A lone tryptophan sits on a strand in the binding site of this target, a bacterial HicA family toxin from a type II toxin-antitoxin system. The site also takes in neighboring strands, a glycine-rich loop carrying a lysine, and one face of a helix.

The target sequence is: MKRRDLISKLEEMGCIFVRHGGKHDWYQNPITKISQAVPRHREINKQLAKHIINPLLLLRGDYNP

The starting design, an 83-residue minibinder, is: MNKKKIIRYIKQALKIIKKYPEYEDEYYAISDVLEYIEKGEADEDIYQYAIDLLEDFVEEVDMDDSDRREFEKILRKAKKALA

Predicted structure:
């Protein structure tokens, strides 16, 4: 998948950019404080994209009364 | 690539990373991908991702000289095992 589409997905989930790394940019779920590193490649392997997304899933029900 | 060696080297690297508690995000992200690898479903790009995280750590973190030298040896061996 395109890196820009992965980033858009993370942002739709409520994740925020926190810092640049060497080969990766770090994104965080601001509620759980879980962080993941996103590679700077234009194309991201689909299995890797799922691995990055899954720990960052926001529990919307817990915060939407 | 040699999956068993890569797993062993990631574990060795995590022991060093744990000595630097201000880098908890890196520790947990690397531990998380290692757990995924250990389930036996990871493709080669997941192994490369894990090794790239180790490379970023050694480049970003001001480690003690002895830790840095040991980490660099581990990283070199992990890169070789991936090839």
């Amino acid at each position: 998948m395109k890196r820009r589409d992965l980033i858009s997905k993370l942002e739709e989930m409520g994740c925020i950019f926190v810092r640049h790394g060497g080969k990766h940019d770090w994104y965080q779920n601001p509620i759980t404080k879980i962080s993941q590193a996103v590679p700077r490649h234009r194309e991201i392997n689909k299995q890797l994209a799922k691995h990055i997304i899954n720990p960052l899933l926001l529990l919307r029900g817990d915060y939407n009364p | 690539m040699n999956k068993k060696k890569i797993i062993r080297y990631i574990k060795q690297a995590l022991k060093i990373i744990k000595k630097y508690p201000e880098y908890e995000d890196e520790y947990y992200a690397i531990s998380d991908v290692l757990e995924y690898i250990e389930k036996g479903e990871a493709d080669e790009d997941i192994y490369q991702y894990a090794i790239d995280l180790l490379e970023d750590f050694v480049e970003e973190v001001d480690m003690d000289d002895s830790d840095r030298r040991e980490f660099e040896k581990i990283l070199r061996k992990a890169k070789k095992a991936l090839a």

All structures and outcomes here come from computation, not from experiment. The binder meets the target with its second and third helices and the loop between them. Each trial makes swaps in the binder and is compared with the parent sequence, meaning the best design so far.

How does E26D/S31K alter the interaction between binder and target?

The predicted interaction is essentially unaltered, and the parent sequence stays. On the binder's second helix, the shorter D26 keeps the salt bridge to target R19 and the packing against the tryptophan, target W26, suggesting that either acid can reach. Binder position 31 makes no lasting contact as serine or lysine.

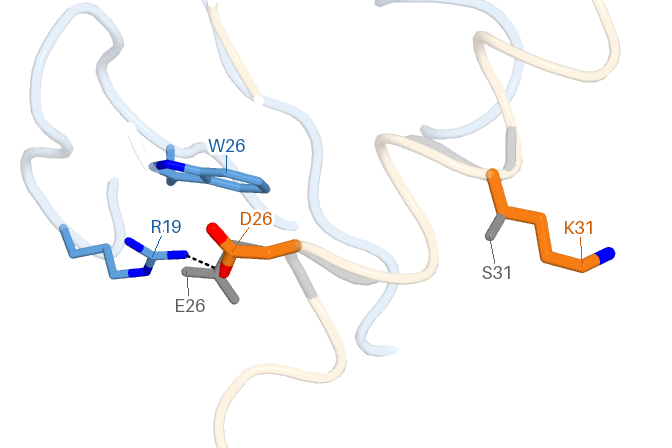
E26D/S31K near target R19 and W26, with old side chains in gray, new ones in orange and target residues in blue. Each close-up shows one of several predicted models, with close polar atoms joined by dashes; some don't hold up in repeat predictions, and the text doesn't count them.

Should D25N/D43S be avoided?

Not necessarily; it is predicted to be neutral, though it is not carried forward. On the second helix, N25 still rests against target S35 but loses the hydrogen bond to it. In the binder's loop, S43 keeps the aspartate's bonds to target N45 and Q47 and adds another to Q47. Binder Y49 stops packing against target A37. The gains and losses may cancel.

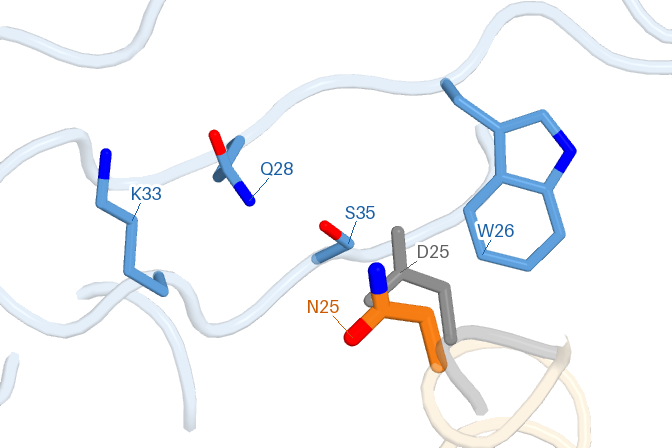
D25N with target W26, Q28, K33 and S35.

What effect does D32L/I37M have on affinity for the target?

Predicted affinity increases, and this variant becomes the parent sequence. On the second helix, D32 hydrogen-bonds to target Q36 and H51, whereas L32 lies against target P55. A proline ring offers a nonpolar surface that plausibly suits leucine. Binder position 37 has no steady contact before or after, but its contribution cannot be separated out.

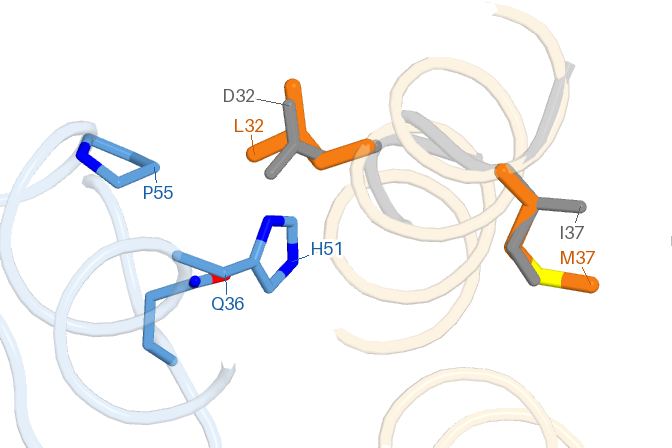
D32L/I37M with target Q36, H51 and P55.

True or false: A42H/D52Y makes the design a weaker binder?

True, it is predicted to be far weaker, and the swaps are dropped. The variant cannot be placed reliably on the target, so only the old contacts offer clues. Loop residue A42 just grazes target Q47, while D52, on the third helix, packs against target K23 and forms a salt bridge with it. Losing that charge pair may hurt, as may a bulkier loop residue.

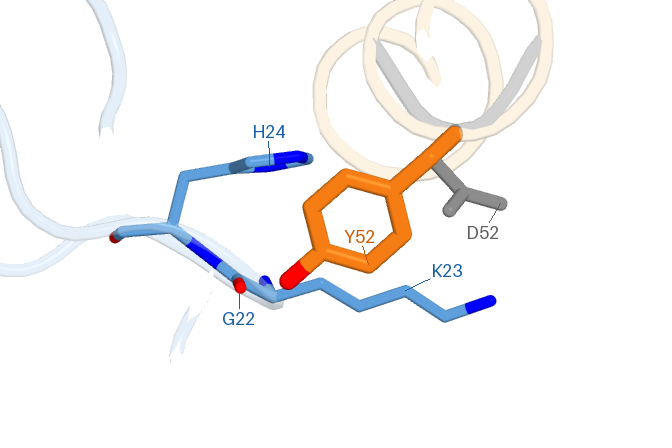
D52Y laid onto the parent sequence's pose, with target G22, K23 and H24.

How does Y36F/D43S change the interaction?

The modelled interaction is enhanced, and both swaps join the parent sequence. On the second helix, F36 still packs against target Q47 but lacks the hydroxyl that bonded to it. S43 keeps the backbone hydrogen bond with Q47 and gains a side-chain one, giving up the aspartate's packing there and its bond to target N45. Serine may be taking over the hydroxyl's job, although neither swap is tested alone.

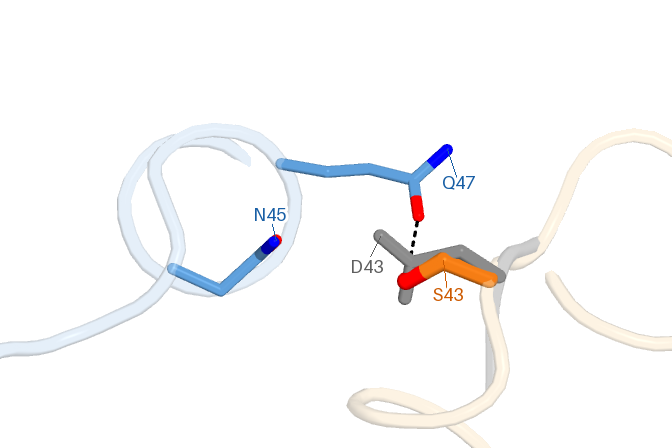
D43S with target N45 and Q47.

Is Y49V/E60D a pair to avoid?

Yes, predicted binding drops sharply, with no dependable binding arrangement, and the parent sequence stands. Y49, on the third helix, nestles among target H24, P39, L48 and I52 and hydrogen-bonds to the backbone of target A37. Valine is probably too small for that space and has no hydroxyl. Shortening binder E60 could also disturb its salt bridge to target R19 and its bond to the backbone of target G22.

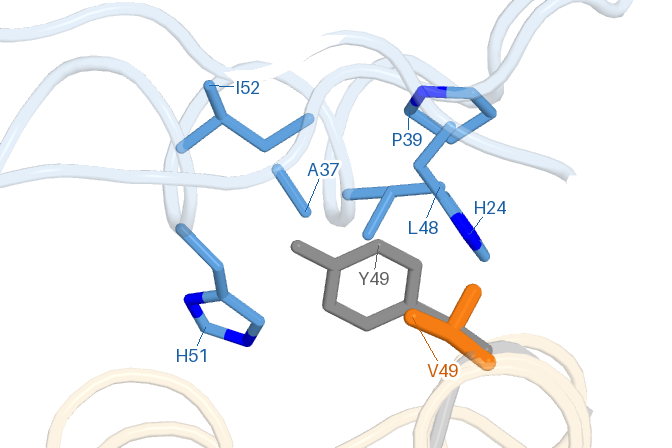
Y49V among target H24, A37, P39, L48, H51 and I52.

What does F36I/D56N do to affinity?

Computed affinity decreases greatly, so neither swap is kept. I36 loses the ring's packing against target Q47 and only brushes target H51. On the third helix, N56 retains most of the aspartate's contacts with target G22, K23 and H24, but not the hydrogen bond to the G22 backbone. It also removes a negative charge beside the lysine. Either swap could account for the fall.

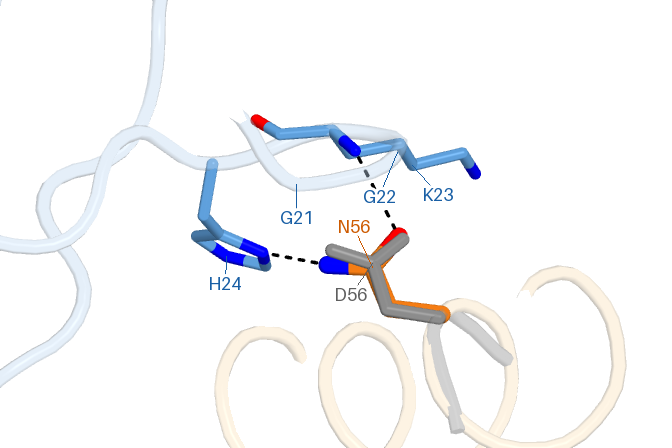
D56N with target G21, G22, K23 and H24.

Is it true that A29M/I46Y weakens binding?

Yes, binding is expected to be much weaker, and the parent sequence is unchanged. A29, on the second helix, sits against target W26, and I46, on the third, against target Q47 and L48. Both replacements are considerably larger and may crowd a close fit, but the variant finds no convincing position on the target in which to check this.

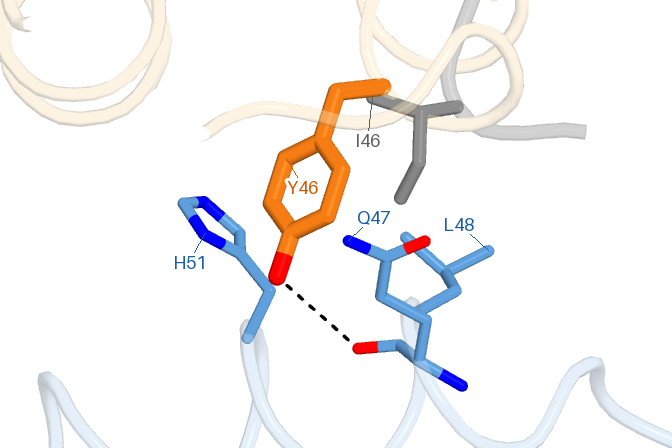
I46Y with target Q47, L48 and H51.

How is the interaction altered by D25H/Y49L?

It is greatly diminished in the prediction, which leaves the binder's placement uncertain, and the swaps are discarded. D25H replaces a hydrogen-bonding partner of target S35. Leucine at binder position 49 stays hydrophobic, but has neither tyrosine's broad ring nor a hydroxyl for the backbone of target A37. Together with the valine trial, this hints that hydrophobicity alone is not enough there.

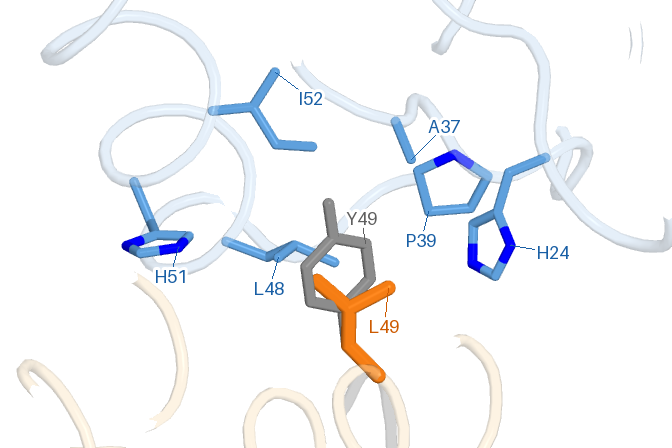
Y49L laid onto the parent sequence's pose, among target H24, A37, P39 and L48.

Should a designer avoid A42F/I46V?

Yes, modelled binding drops, and the parent sequence stays. F42 gains packing against target Q47, but the shorter V46 leaves Q47 and hardly reaches target L48. Binder E41 and S43 each give up a hydrogen bond to Q47, and binder D25 loses its bond to target S35. New contacts, including binder F36 with target H51 and binder S43 with target N45, apparently do not compensate.

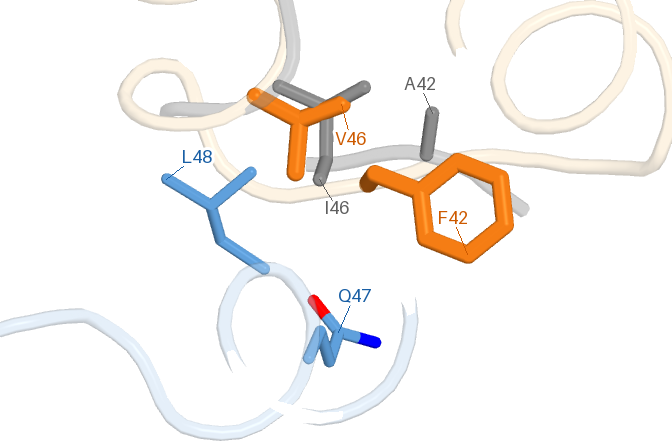
A42F/I46V with target Q47 and L48.

How does affinity respond to D45E/A83Q?

Predicted affinity increases, making this the new parent sequence. Early in the third helix, E45 still packs against target N45 but loses the aspartate's hydrogen bond to it. Position 83, at the binder's end, has no stable contact either way. The contacts do not explain this gain.

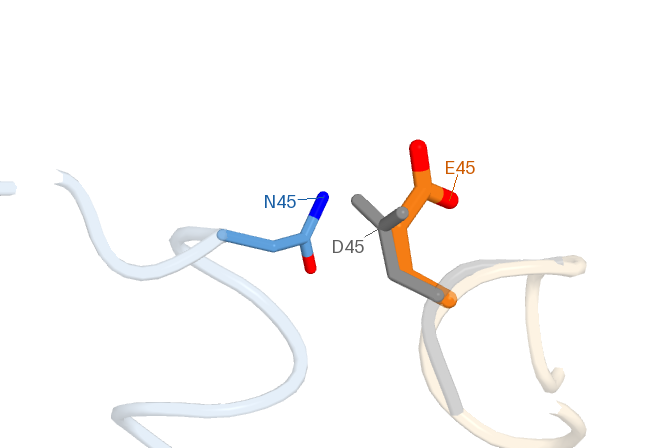
D45E beside target N45.

True or false: D25A/E60D gives a weaker binder?

False; predicted binding barely shifts, and the parent sequence is retained. By now binder D25 only packs against target S35, and A25 keeps a faint touch with target S35 and W26. Binder E60 now contacts target G21 and the G22 backbone, which D60 trades for a salt bridge with target R19. That looks like a roughly even exchange.

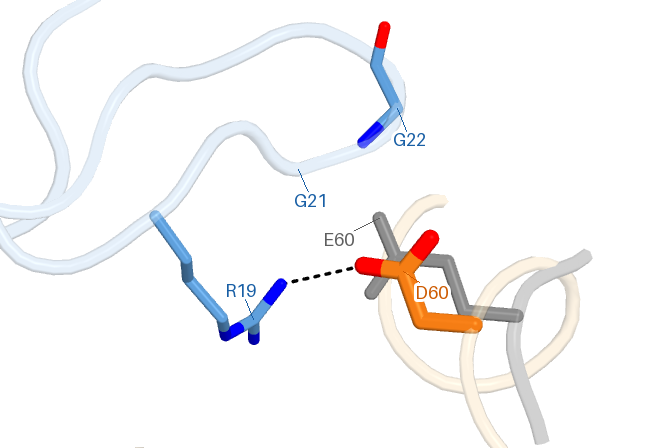
E60D with target R19, G21 and G22.

What happens to the interaction with F36L/Y49L?

The computed interaction is severely diminished, no trustworthy complex emerges, and the swaps are left behind. They remove the rings that rest on target Q47 and among target H24, P39 and L48, along with the hydrogen bond to target A37. Binder Y49 is never changed alone, but its replacement accompanies a large loss with three different partner swaps, which points to it as an anchor.

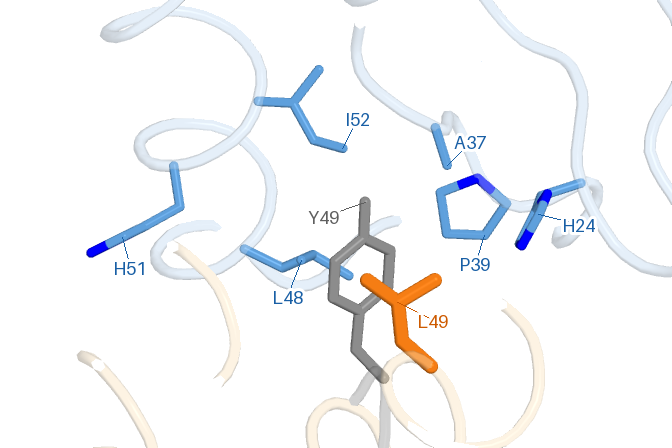
Y49L among target H24, A37, P39, L48, H51 and I52.

Is D25A/V33A best avoided?

Yes, predicted binding falls, so the parent sequence holds. On the second helix, A33 scarcely reaches target H51, which valine packed against, while A25 moves from target S35 to W26. Binder L32, F36 and I46 gain contact with H51, but target Q47 loses its packing with F36 and its backbone hydrogen bonds with binder E41 and S43. Since D25A is tolerated alongside E60D, V33A is the likelier cause.

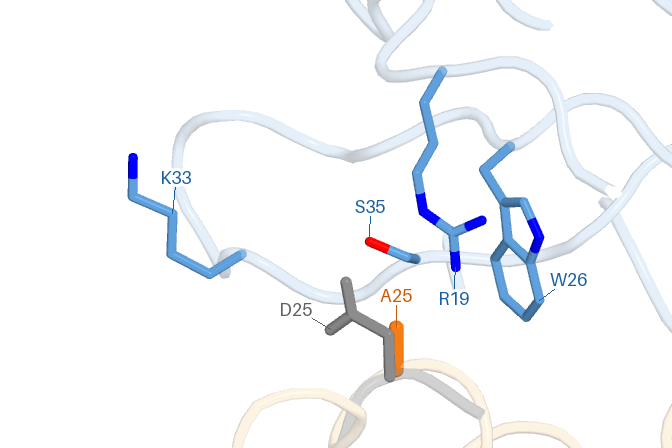
D25A with target R19, W26, K33 and S35.

What is the effect of L32H/E45N on affinity?

Modelled affinity decreases steeply, and neither swap is adopted. Binder H32 still packs against target P55, and binder N45 against the target's own N45. Binder F36 shifts from target Q47 to H51, amid some added packing elsewhere. A more polar partner for the proline, or the lost negative charge, may matter, but the contacts alone do not explain so large a drop.

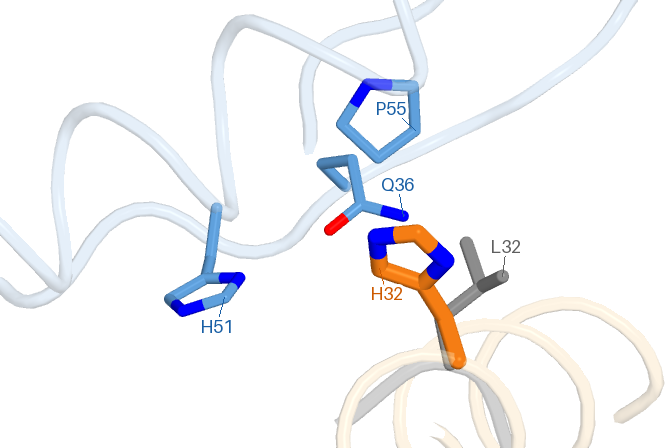
L32H with target Q36, H51 and P55.

Is it true that I46L/E55N makes binding weaker?

Yes, far weaker by prediction, and the parent sequence remains. L46 lies against target H51 instead of Q47 and L48, and N55, on the third helix, loses the salt bridge to target K23. Despite some new packing elsewhere, binder Y28, L32 and V33 come away from target I34, P55 and H51, respectively. The altered branching, the missing charge or both may unsettle the fit.

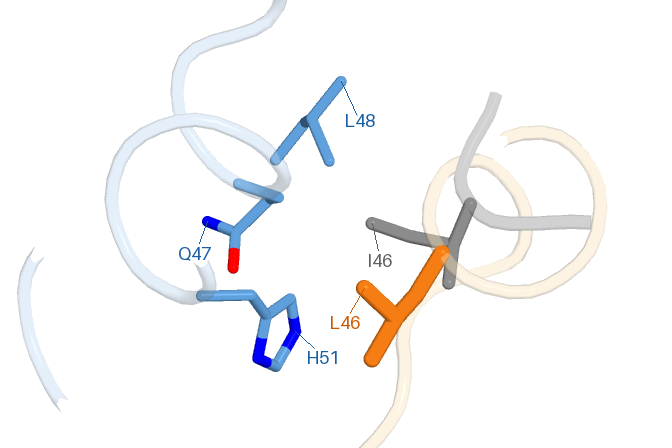
I46L with target Q47, L48 and H51.

How does Y28N/V58L affect the interaction?

It leaves the predicted interaction much the same and is not carried forward. On the second helix, N28 gives up tyrosine's packing against target I34, which suggests that this contact is dispensable. Position 58, on the third helix, does not steadily engage the target as valine or leucine.

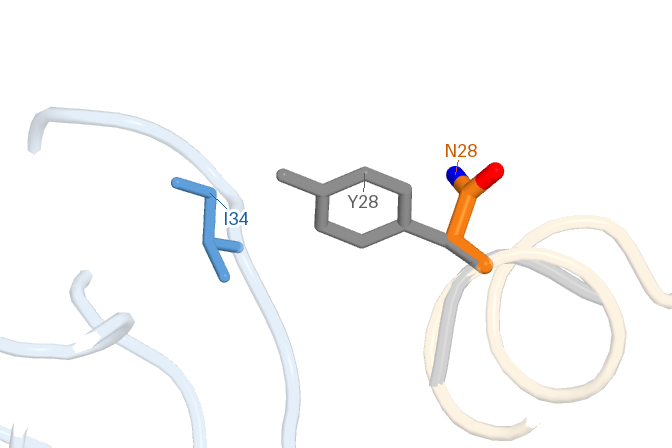
Y28N beside target I34.

Should E45D/E60H be avoided?

Yes, computed binding drops, and the swaps are set aside. Binder D45 regains its hydrogen bond to target N45. Binder H60 loses the packing against target G21 and the bond to the G22 backbone, only skimming G22. The result fits a preference for glutamate at position 45, for an acid at position 60, or both.

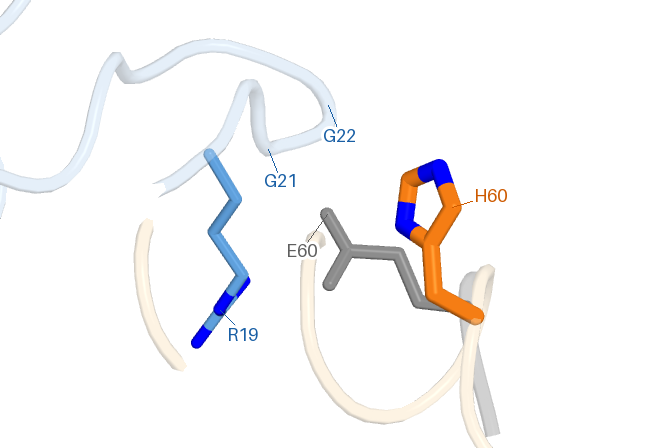
E60H with target R19, G21 and G22.

Which design comes out best overall?

It is the one carrying D32L/Y36F/I37M/D43S/D45E/A83Q. It is predicted to bind far better than the starting design, and its interface is modelled with confidence.

Its sequence is: MNKKKIIRYIKQALKIIKKYPEYEDEYYAISLVLEFMEKGEASEEIYQYAIDLLEDFVEEVDMDDSDRREFEKILRKAKKALQ

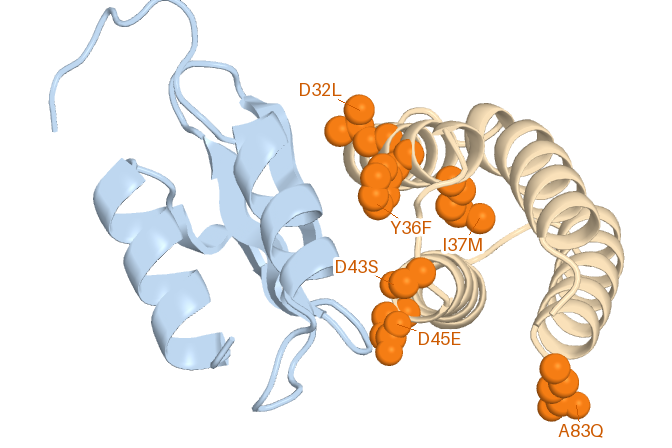
The whole final complex, with the target in pale blue, the binder in pale orange and side chains that differ from the start as orange spheres.

What does this target want from a binder?

Because the swaps come in pairs, preferences at single positions are inferences. The predictions favor a core of binder Y49, its ring among target H24, P39 and L48 and its hydroxyl on the A37 backbone, with binder I46 against target Q47 and L48. Along the second helix, they favor nonpolar residues of fitting size: a small A29 on target W26, L32 on target P55, V33 on target H51 and an aromatic F36 on target Q47.

Around that core, they favor S43 hydrogen-bonding to target Q47 and E45 beside target N45. Acidic side chains suit the target's basic patch, with binder D52, E55 and D56 around target K23, and either acid at binder positions 26 and 60 near target R19. Binder positions 25, 28, 31 and 58 appear more forgiving.

The predictions argue against aliphatic replacements for binder Y49 or F36, reshaping I46, enlarging A29, shrinking V33, making L32 polar, or neutralizing the third helix's interface acids. Nor do they reward hydrogen bonds for their own sake, since every improvement gives up some existing hydrogen bond.